Which mutations help a small helical binder hold a greasy, charge-flanked groove?

The target is a DUF721 domain-containing protein from the Parcubacteria group. Its binding site poses a mixed chemical problem. Phe7, Leu8, Phe11, Leu16, Leu20, Val24 and Ile75 offer a greasy surface, while Lys3, Arg10, Lys12 and Lys74 bring positive charge around it and Asp17 and Asp27 bring negative charge. A binder has to bury the grease without leaving those charges unanswered. The starting minibinder tries this with two helices. Its Phe67 covers the target's Phe7, Leu8 and Phe11, its Tyr32 sits by Leu20, Val24, Asp27 and Ile75, and its Arg36 and Glu70 form salt bridges with Asp27 and Arg10.

Everything here, structures and outcomes alike, is computed at the modelled interface, not measured. Each mutant is compared with the incumbent, the best design so far.

Target sequence: MEKISFFLERFKTLGLDSLLIKQVFVDVVKKNLNIILPLEDLDIKNGVVSVRAHSALKSELRIKKTVILEEVSKILGPTKISALR

Starting binder sequence, the first incumbent: HAAGGGLSPAEIEQAARALMEYRQNFLRILAYLIERYENAESPEARERELESIKKNIRSYRRNVRTFLEELAELMQ

The two are predicted to dock like this:
Amino acid sequence: MEKISFFLERFKTLGLDSLLIKQVFVDVVKKNLNIILPLEDLDIKNGVVSVRAHSALKSELRIKKTVILEEVSKILGPTKISALR
Amino acid sequence: HAAGGGLSPAEIEQAARALMEYRQNFLRILAYLIERYENAESPEARERELESIKKNIRSYRRNVRTFLEELAELMQ
């Protein structure tokens, strides 16, 4: 390995569960869109947040996607969420 | 010392930098959680935020300890 590289990569992903990530995402969306997303409407896999929402809300999220992801990254660090659906 | 260890000085520096970055990320998360705690709107919400803070501190301590133990093994 490459032993140090594999070790360091694993360490960078430690410590965050999906509930914390969802809470941050919901707070950032509330700040930027003044909309409260239910946690149950969010799914997070491999750094991708999927949102169950009406088409109008999904359009708003898409328009502000970059700002939302930047603000999430300021709290969680740059590698935790890479995309929004 | 006769470093028969498995890591070069550069690799040790990489590990130290990774730990410092992890600490910085944790401090940002902690600040966020403290703000949620301070802004909690009910006693029940405040208690949930306090438990979240405690959980994240315990996880941080465990992860740092595990990191250091594994790093020490690699340096042998």

1. I hope you don't mind my asking, but does putting lysine in place of Arg36 and glutamate in place of Leu74 reduce how well the binder holds onto the target? Arg36 packs on the target's Gln23 and pairs with Asp27; Leu74 packs on Lys3 and Phe7.

Result: Yes, the predicted hold is reduced, and the incumbent stays. Lys36 keeps the salt bridge but loses Gln23, while Glu74 touches Lys3 and no longer Phe7. A likely reason is that a charged side chain covers a greasy phenylalanine poorly, though the two mutations are not separated.

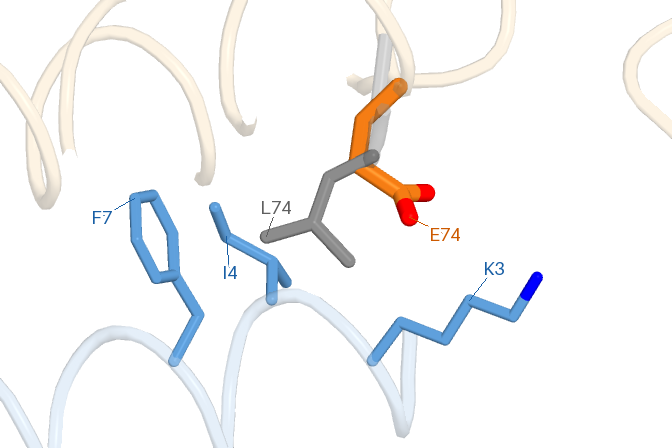
Glutamate (orange) in place of the binder's Leu74 (gray), with the target's Lys3, Ile4 and Phe7 in blue. Dashes in these pictures mark polar contacts in a single prediction; some don't hold up in repeat predictions, and the text doesn't count them.

2. Is the mutant with histidine in place of Leu19 and methionine in place of Ile29 predicted to bind the target more strongly? Leu19 only grazes the target's Phe11, whereas Ile29 packs on Leu16 and Leu20.

Result: No, it appears to bind far more weakly, so the incumbent stays. The model finds no placement it can trust, which leaves no new contacts to read. Histidine is more polar than leucine and may suit this greasy face less, but the contacts cannot say which mutation matters.

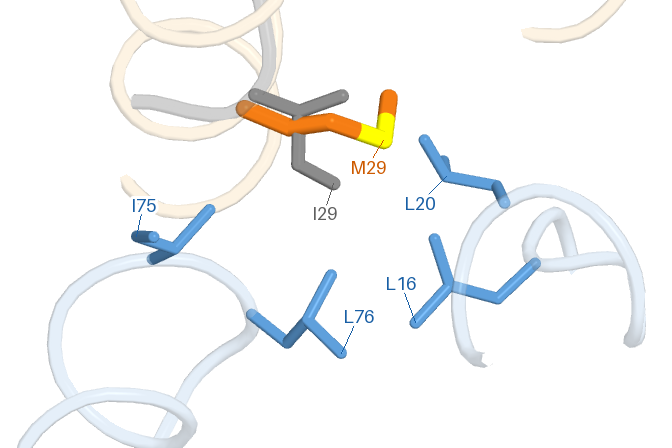
Methionine in place of the binder's Ile29, near the target's Leu16, Leu20, Ile75 and Leu76.

3. What is the expected affinity change for the mutant with arginine in place of Tyr32 and leucine in place of Glu70? Tyr32 packs on the target's Leu20, Val24, Asp27 and Ile75, and hydrogen-bonds to Asp27 and the backbone of Gln23. Glu70 packs on Phe7 and pairs with Arg10.

Result: A large decrease, and the incumbent is kept. No dependable pose emerges. The pair probably costs too much at once: an aromatic ring among greasy residues, and the negative charge that answers Arg10.

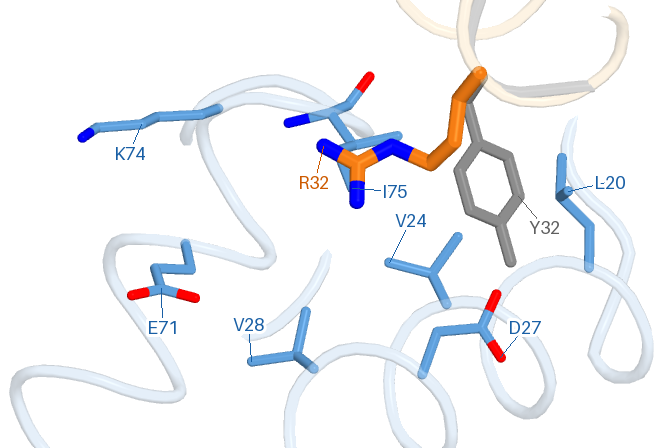
Arginine in place of the binder's Tyr32, laid onto the earlier design's pose, with the target's Leu20, Val24, Asp27, Val28, Glu71, Lys74 and Ile75.

4. Can you tell me whether histidine in place of Arg28, tryptophan in place of Leu33, methionine in place of Lys55 and glutamine in place of Phe67 improve or worsen binding to the target? Arg28 lightly meets the target's Lys74, Ile75 and Gly77, Leu33 grazes Leu20, and Lys55 has no lasting contact. Phe67 packs on Phe7, Leu8 and Phe11.

Result: They worsen it greatly, by prediction, and the incumbent remains. The mutant's position on the target is unresolved. Polar glutamine is a poor replacement for a ring buried against grease, which may contribute, but four mutations share the blame.

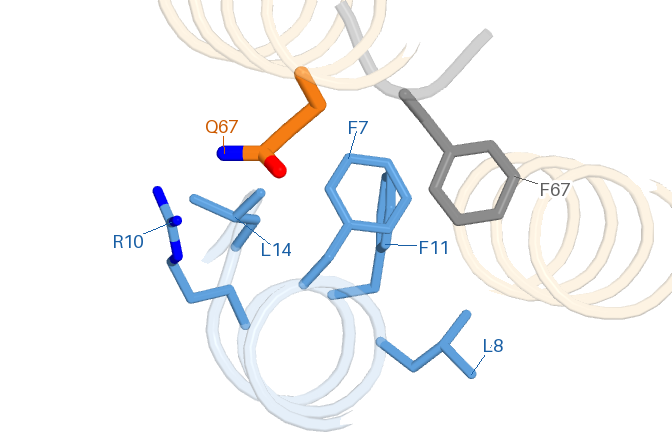
Glutamine in place of the binder's Phe67, with the target's Phe7, Leu8, Arg10, Phe11 and Leu14.

5. I wonder if you could help me understand the effect of tryptophan in place of Glu11, methionine in place of Tyr32, methionine in place of Phe67 and valine in place of Glu70 on how well the binder recognises the target. Glu11 packs on the target's Ile4; the other three hold the contacts already described.

Result: Predicted recognition suffers badly, and the incumbent stands. Again the model cannot settle on a pose. Two aromatic rings and two negative charges disappear together, so the loss is unsurprising but cannot be assigned to one position.

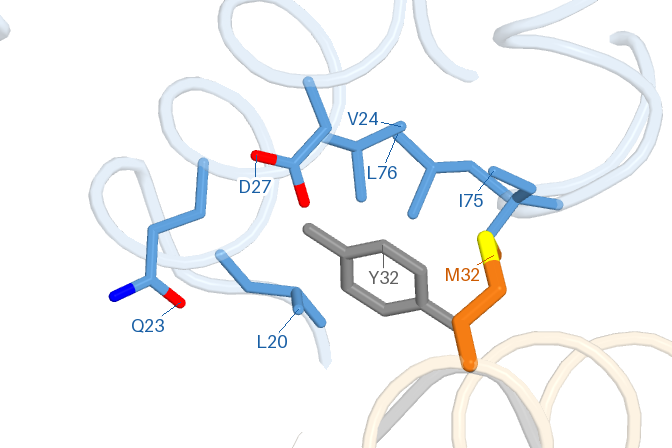
Methionine in place of the binder's Tyr32, laid onto the earlier design's pose, with the target's Leu20, Gln23, Val24, Asp27, Ile75 and Leu76.

6. Does putting methionine in place of Ser52 and arginine in place of Ser59 make this binder a weaker binder of the target? Neither serine has a steady contact with the target.

Result: No, a stronger one is predicted, and both mutations carry forward in a new incumbent. Met52 packs on the target's Leu19 and Leu20, while Arg59 packs on Leu16 and hydrogen-bonds to the backbone of Gly15. Longer side chains probably reach a surface that serine cannot.

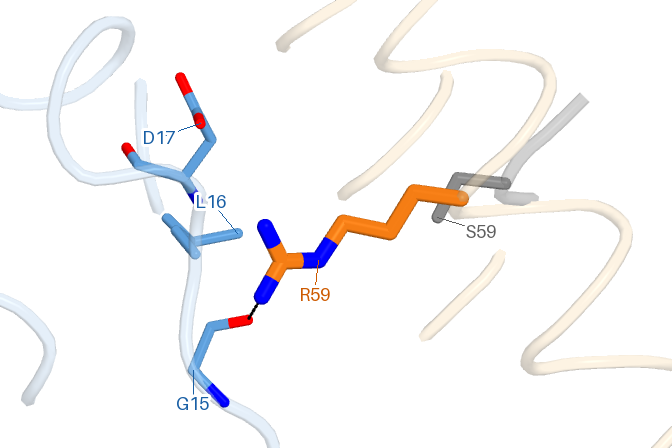
Arginine in place of the binder's Ser59, with the target's Gly15, Leu16 and Asp17.

7. I hope you don't mind my asking, but do tyrosine in place of Leu19, tryptophan in place of Tyr32, phenylalanine in place of Arg59 and leucine in place of Phe67 reduce how well the binder holds onto the target? Leu19 grazes the target's Phe11, Arg59 has the contacts just gained, and Tyr32 and Phe67 keep their main ones.

Result: Yes, the computed hold is reduced, so the incumbent stays. Trp32 still packs broadly, on Leu20, Gln23, Val24, Asp27 and Ile75, but both of tyrosine's hydrogen bonds are gone. That loss may matter more than the extra bulk, though three other mutations accompany it.

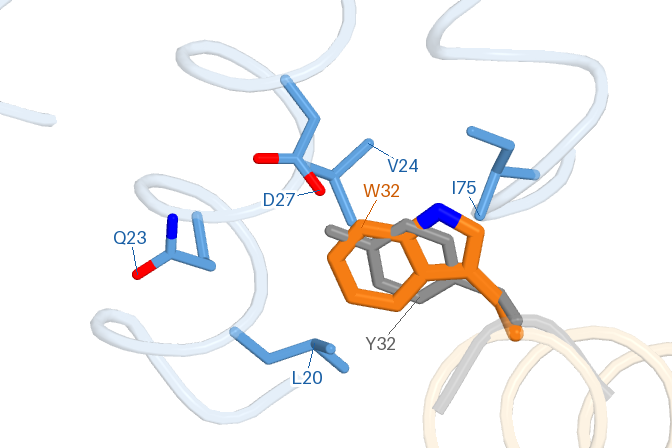
Tryptophan in place of the binder's Tyr32, with the target's Leu20, Gln23, Val24, Asp27 and Ile75.

8. Is the mutant with methionine in place of Tyr32 and tryptophan in place of Arg59 predicted to bind the target more strongly? Tyr32 combines packing with hydrogen bonds to the target's Asp27 and the backbone of Gln23; Arg59 packs on Leu16 and bonds to the backbone of Gly15.

Result: No, it appears to bind much more weakly, and the incumbent is unchanged. No reliable pose survives. Methionine is greasy but cannot replace tyrosine's hydrogen bonds, a plausible part of the loss.

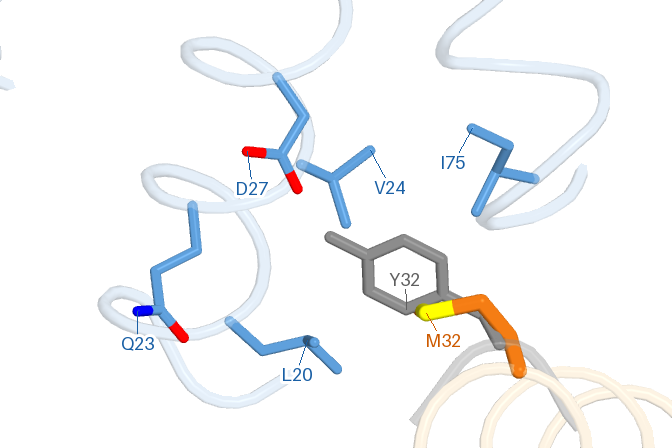
Methionine in place of the binder's Tyr32, with the target's Leu20, Gln23, Val24, Asp27 and Ile75.

9. What is the expected affinity change for the mutant with histidine in place of Tyr22 and serine in place of Arg28? Tyr22 packs on the target's Phe11. Arg28 packs on Ile75 and hydrogen-bonds to the backbone of Lys74 and Ile75.

Result: An increase, and both mutations join the incumbent. His22 still packs on Phe11, and Ser28 keeps the contacts of Arg28. Removing a positive charge beside Lys74 may help, but contacts by Asn25 and Arg59 are lost, and the contact list alone does not explain the gain.

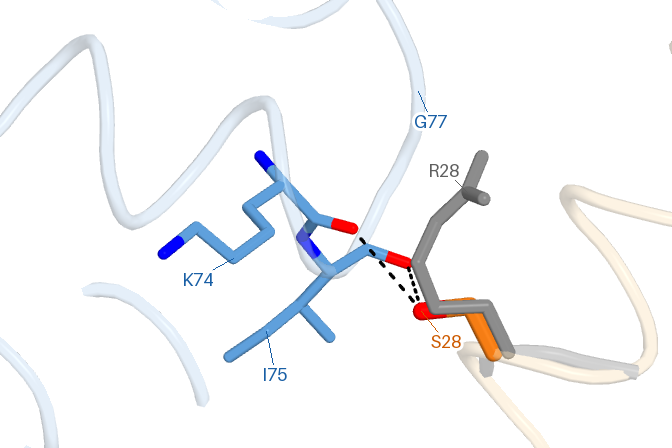
Serine in place of the binder's Arg28, with the target's Lys74, Ile75 and Gly77.

10. Can you tell me whether tyrosine in place of Ala18 and tryptophan in place of Asn63 improve or worsen binding to the target? Ala18 packs on the target's Phe11, and Asn63 on Leu14.

Result: They worsen it, by prediction, and the incumbent stays. Tyr18 reaches Leu8 and Lys12, and Trp63 adds Phe11 to Leu14, yet His22 loses Phe11. The larger side chains may crowd their neighbours; more contact does not mean a better score here.

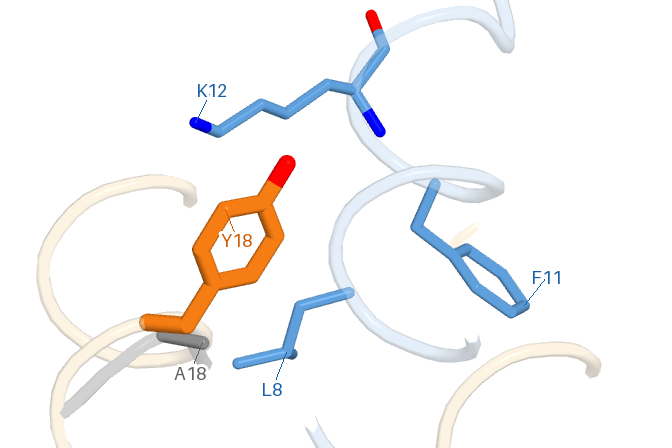
Tyrosine in place of the binder's Ala18, with the target's Leu8, Phe11 and Lys12.

11. I wonder if you could help me understand the effect of isoleucine in place of Glu11, glutamate in place of Gln14, alanine in place of Arg36 and phenylalanine in place of Leu74 on how well the binder recognises the target. Glu11 packs on the target's Ile4, Gln14 grazes Leu8, Arg36 pairs with Asp27, and Leu74 packs on Phe7.

Result: Predicted recognition suffers severely, and the incumbent holds. Glu14 gains a salt bridge with Lys12, and Phe74 packs on Lys3, Ile4 and Phe7, but Ala36 leaves Asp27 without its charged partner. That is a likely cost, not an isolated one.

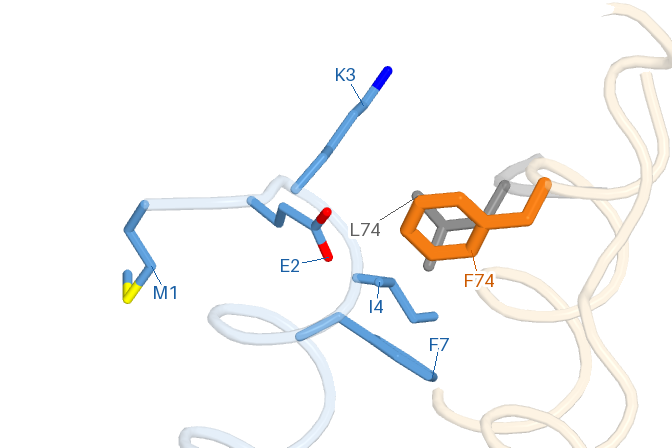
Phenylalanine in place of the binder's Leu74, with the target's Met1, Glu2, Lys3, Ile4 and Phe7.

12. Does putting valine in place of Tyr32 and methionine in place of Glu73 make this binder a weaker binder of the target? Tyr32 packs on the target's Leu20, Val24, Asp27 and Ile75, with hydrogen bonds to Asp27 and the backbone of Gln23 and Val24. Glu73 has no steady contact.

Result: Yes, much weaker in the model, and the incumbent stays. The pose is not trustworthy. Valine is smaller than tyrosine and cannot form its side-chain hydrogen bonds, which probably hurts.

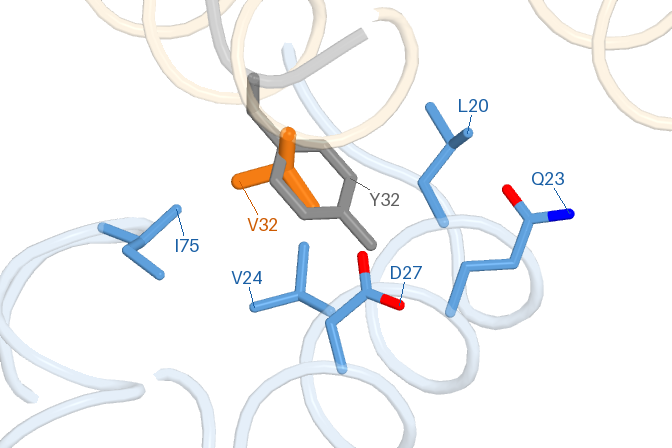
Valine in place of the binder's Tyr32, with the target's Leu20, Gln23, Val24, Asp27 and Ile75.

13. I hope you don't mind my asking, but does putting glutamate in place of both Tyr32 and Lys55 reduce how well the binder holds onto the target? Tyr32 is as just described; Lys55 now packs on the target's Asp17 and forms a salt bridge with it.

Result: Yes, the expected hold is sharply reduced, and the incumbent is retained. The model offers no firm pose. Each glutamate would put negative charge near an aspartate, Asp27 or Asp17, so repulsion is a reasonable inference.

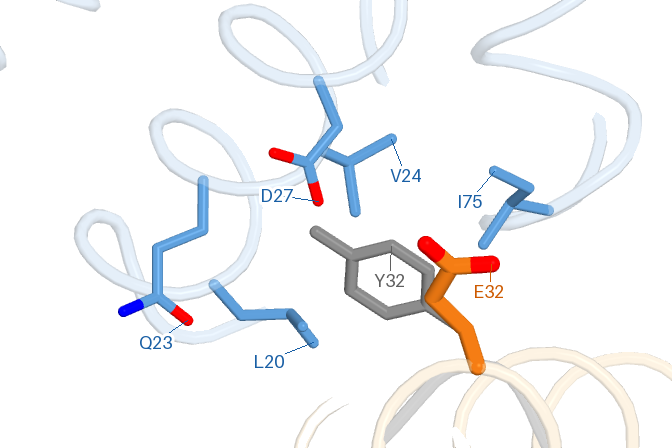
Glutamate in place of the binder's Tyr32, laid onto the earlier design's pose, with the target's Leu20, Gln23, Val24, Asp27 and Ile75.

14. Is the mutant with lysine in place of Leu19 and tyrosine in place of Lys55 predicted to bind the target more strongly? Leu19 grazes the target's Phe11, and Lys55 pairs with Asp17.

Result: No, it appears to bind far more weakly, and the incumbent stays. Tyr55 still packs on Asp17 but has no charge to pair with it, and Met52 loses the target's Leu19. The missing salt bridge may contribute, alongside the new lysine.

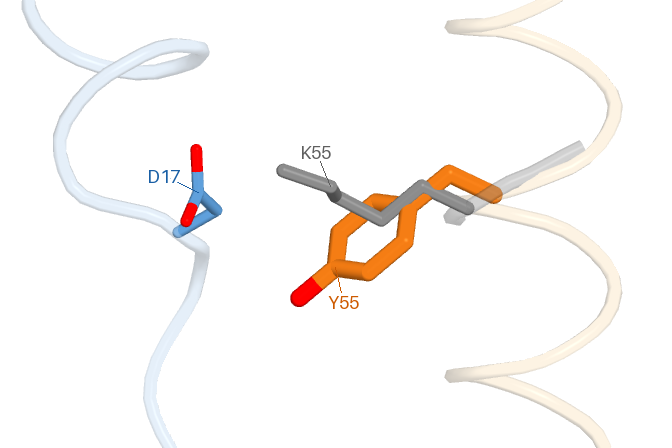
Tyrosine in place of the binder's Lys55, with the target's Asp17.

15. What is the expected affinity change for the mutant with alanine in place of Ile29 and methionine in place of Leu74? Ile29 packs on the target's Leu16, Leu20 and Leu76, and Leu74 on Phe7.

Result: A large decrease, so the incumbent remains. Ala29 loses that packing and keeps only a backbone-to-backbone hydrogen bond with Ile75, while Met74 touches both Lys3 and Phe7. Alanine is probably too small to fill the greasy space.

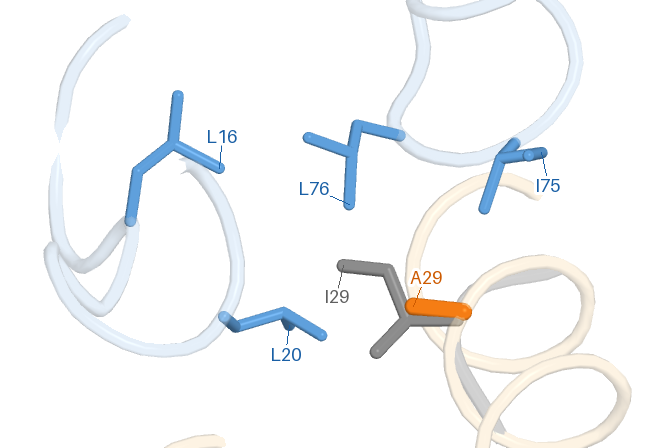
Alanine in place of the binder's Ile29, with the target's Leu16, Leu20, Ile75 and Leu76.

16. Can you tell me whether arginine in place of Leu7, methionine in place of Leu19, alanine in place of Glu21 and tyrosine in place of Phe67 improve or worsen binding to the target? Leu7 packs on the target's Ile4, Leu19 grazes Phe11, Glu21 has no steady contact, and Phe67 packs on Phe7, Leu8 and Phe11.

Result: They worsen it markedly, by prediction, and the incumbent stays. Tyr67 keeps all three contacts, but Arg7 and Met19 hold none. Charged arginine is a poor match for Ile4, though this alone may not explain so large a drop.

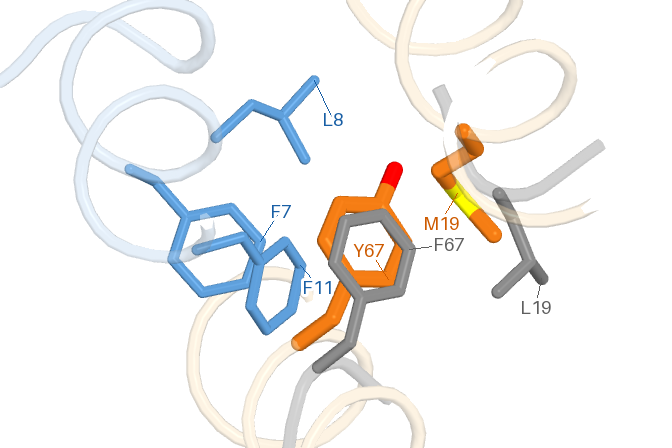
Tyrosine in place of the binder's Phe67 and methionine in place of its Leu19, with the target's Phe7, Leu8 and Phe11.

17. I wonder if you could help me understand the effect of alanine in place of Ile29 and arginine in place of Lys55 on how well the binder recognises the target. Ile29 packs on the target's Leu16, Leu20 and Leu76; Lys55 pairs with Asp17.

Result: Predicted recognition suffers heavily, and the incumbent is kept. Arg55 preserves the salt bridge and adds Leu19, but Ala29 only skims Leu20, Ile75 and Leu76. Lost greasy bulk at position 29 is the likelier cause.

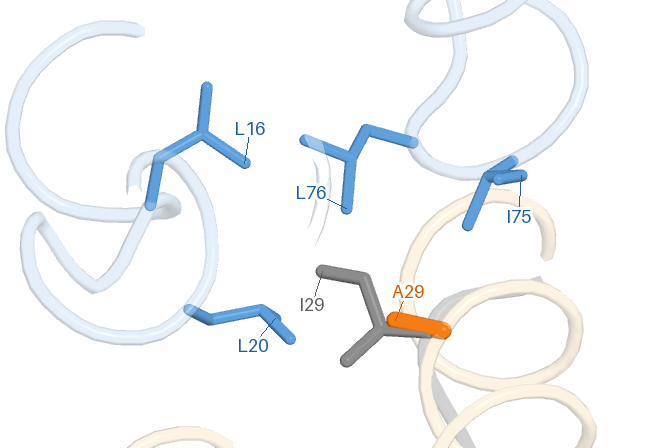
Alanine in place of the binder's Ile29, with the target's Leu16, Leu20, Ile75 and Leu76.

18. Does putting glutamate in place of Ala10, phenylalanine in place of Glu49, glutamate in place of Asn63 and methionine in place of Leu74 make this binder a weaker binder of the target? Ala10 has no steady contact, Glu49 grazes the target's Gln23, Asn63 packs on Leu14, and Leu74 on Phe7.

Result: No, a stronger one is predicted, and all four mutations enter the new incumbent. Phe49 packs on Gln23, Glu63 stays on Leu14, and Met74 covers Lys3 as well as Phe7. The added contact surface may help, but no single mutation can claim the gain.

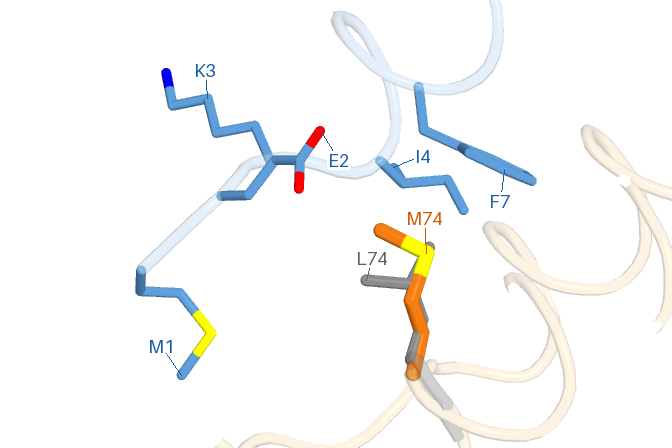
Methionine in place of the binder's Leu74, with the target's Met1, Glu2, Lys3, Ile4 and Phe7.

19. I hope you don't mind my asking, but does putting glutamate in place of both Ala18 and Ser28 reduce how well the binder holds onto the target? Ala18 lightly meets the target's Leu8, Phe11 and Lys12, while Ser28 hydrogen-bonds to the backbone of Lys74 and Ile75.

Result: No, the predicted hold is essentially unaffected, and the incumbent stays. Glu18 packs on Leu8, but Glu28 loses the hydrogen bonds and Asn25 loses Gly77. Small gains and losses may simply cancel.

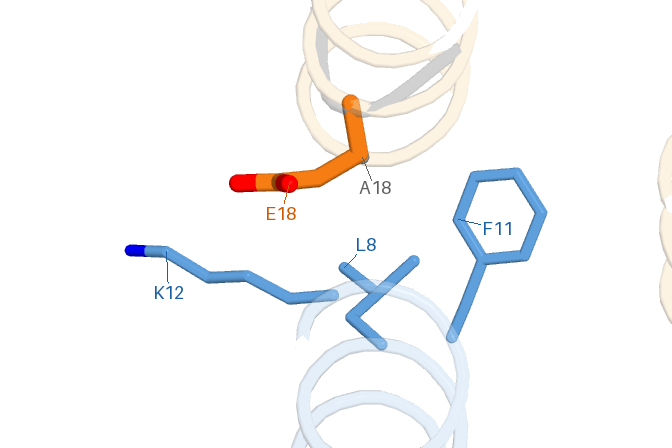
Glutamate in place of the binder's Ala18, with the target's Leu8, Phe11 and Lys12.

The best design overall is therefore the one that gained its last mutations at positions 10, 49, 63 and 74. It is predicted to be far better than the start.

Final binder sequence: HAAGGGLSPEEIEQAARALMEHRQNFLSILAYLIERYENAESPEARERFLEMIKKNIRRYRREVRTFLEELAEMMQ

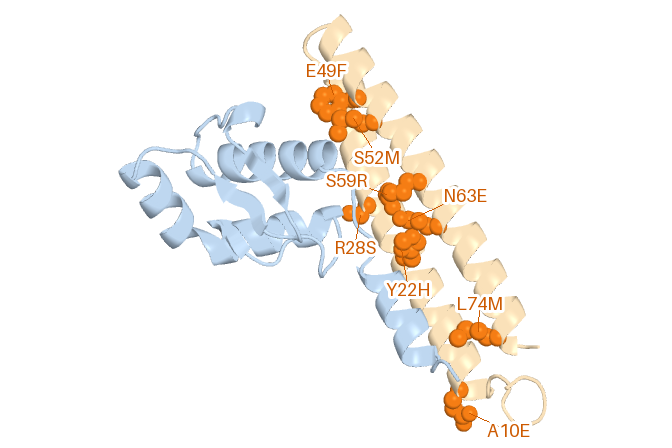
The whole final complex, target pale blue and binder pale orange, with side chains that differ from the start shown as orange spheres.

What, then, does this target want from a binder? The predictions favor a greasy core with polar anchors at its edges. At position 32 they favor tyrosine, which joins aromatic packing to hydrogen bonds with the target's Asp27 and the backbone of Gln23; arginine, methionine, tryptophan, valine and glutamate all appear in losing mutants, though never alone. Position 29 favors isoleucine against Leu16, Leu20 and Leu76, with alanine and methionine both in losing sets. Position 67 favors phenylalanine over the target's Phe7, Leu8 and Phe11.

Charge should answer charge. The favored pairings are Arg36 with the target's Asp27, Lys55 with Asp17, and Glu70 with Arg10. Lys36 keeps its salt bridge yet sits in a losing pair, so charge alone may not be enough.

Around this core, Met52 and Arg59 improve the prediction together, as do His22 and Ser28. Methionine at 74 looks acceptable over Lys3 and Phe7, but it appears in both a winning and a losing set. Leu19 barely meets the target, yet every mutant that changes it loses, always in company. The predictions advise against shrinking Ile29, setting negative charge beside Asp17 or Asp27, or judging a mutation by its number of contacts alone.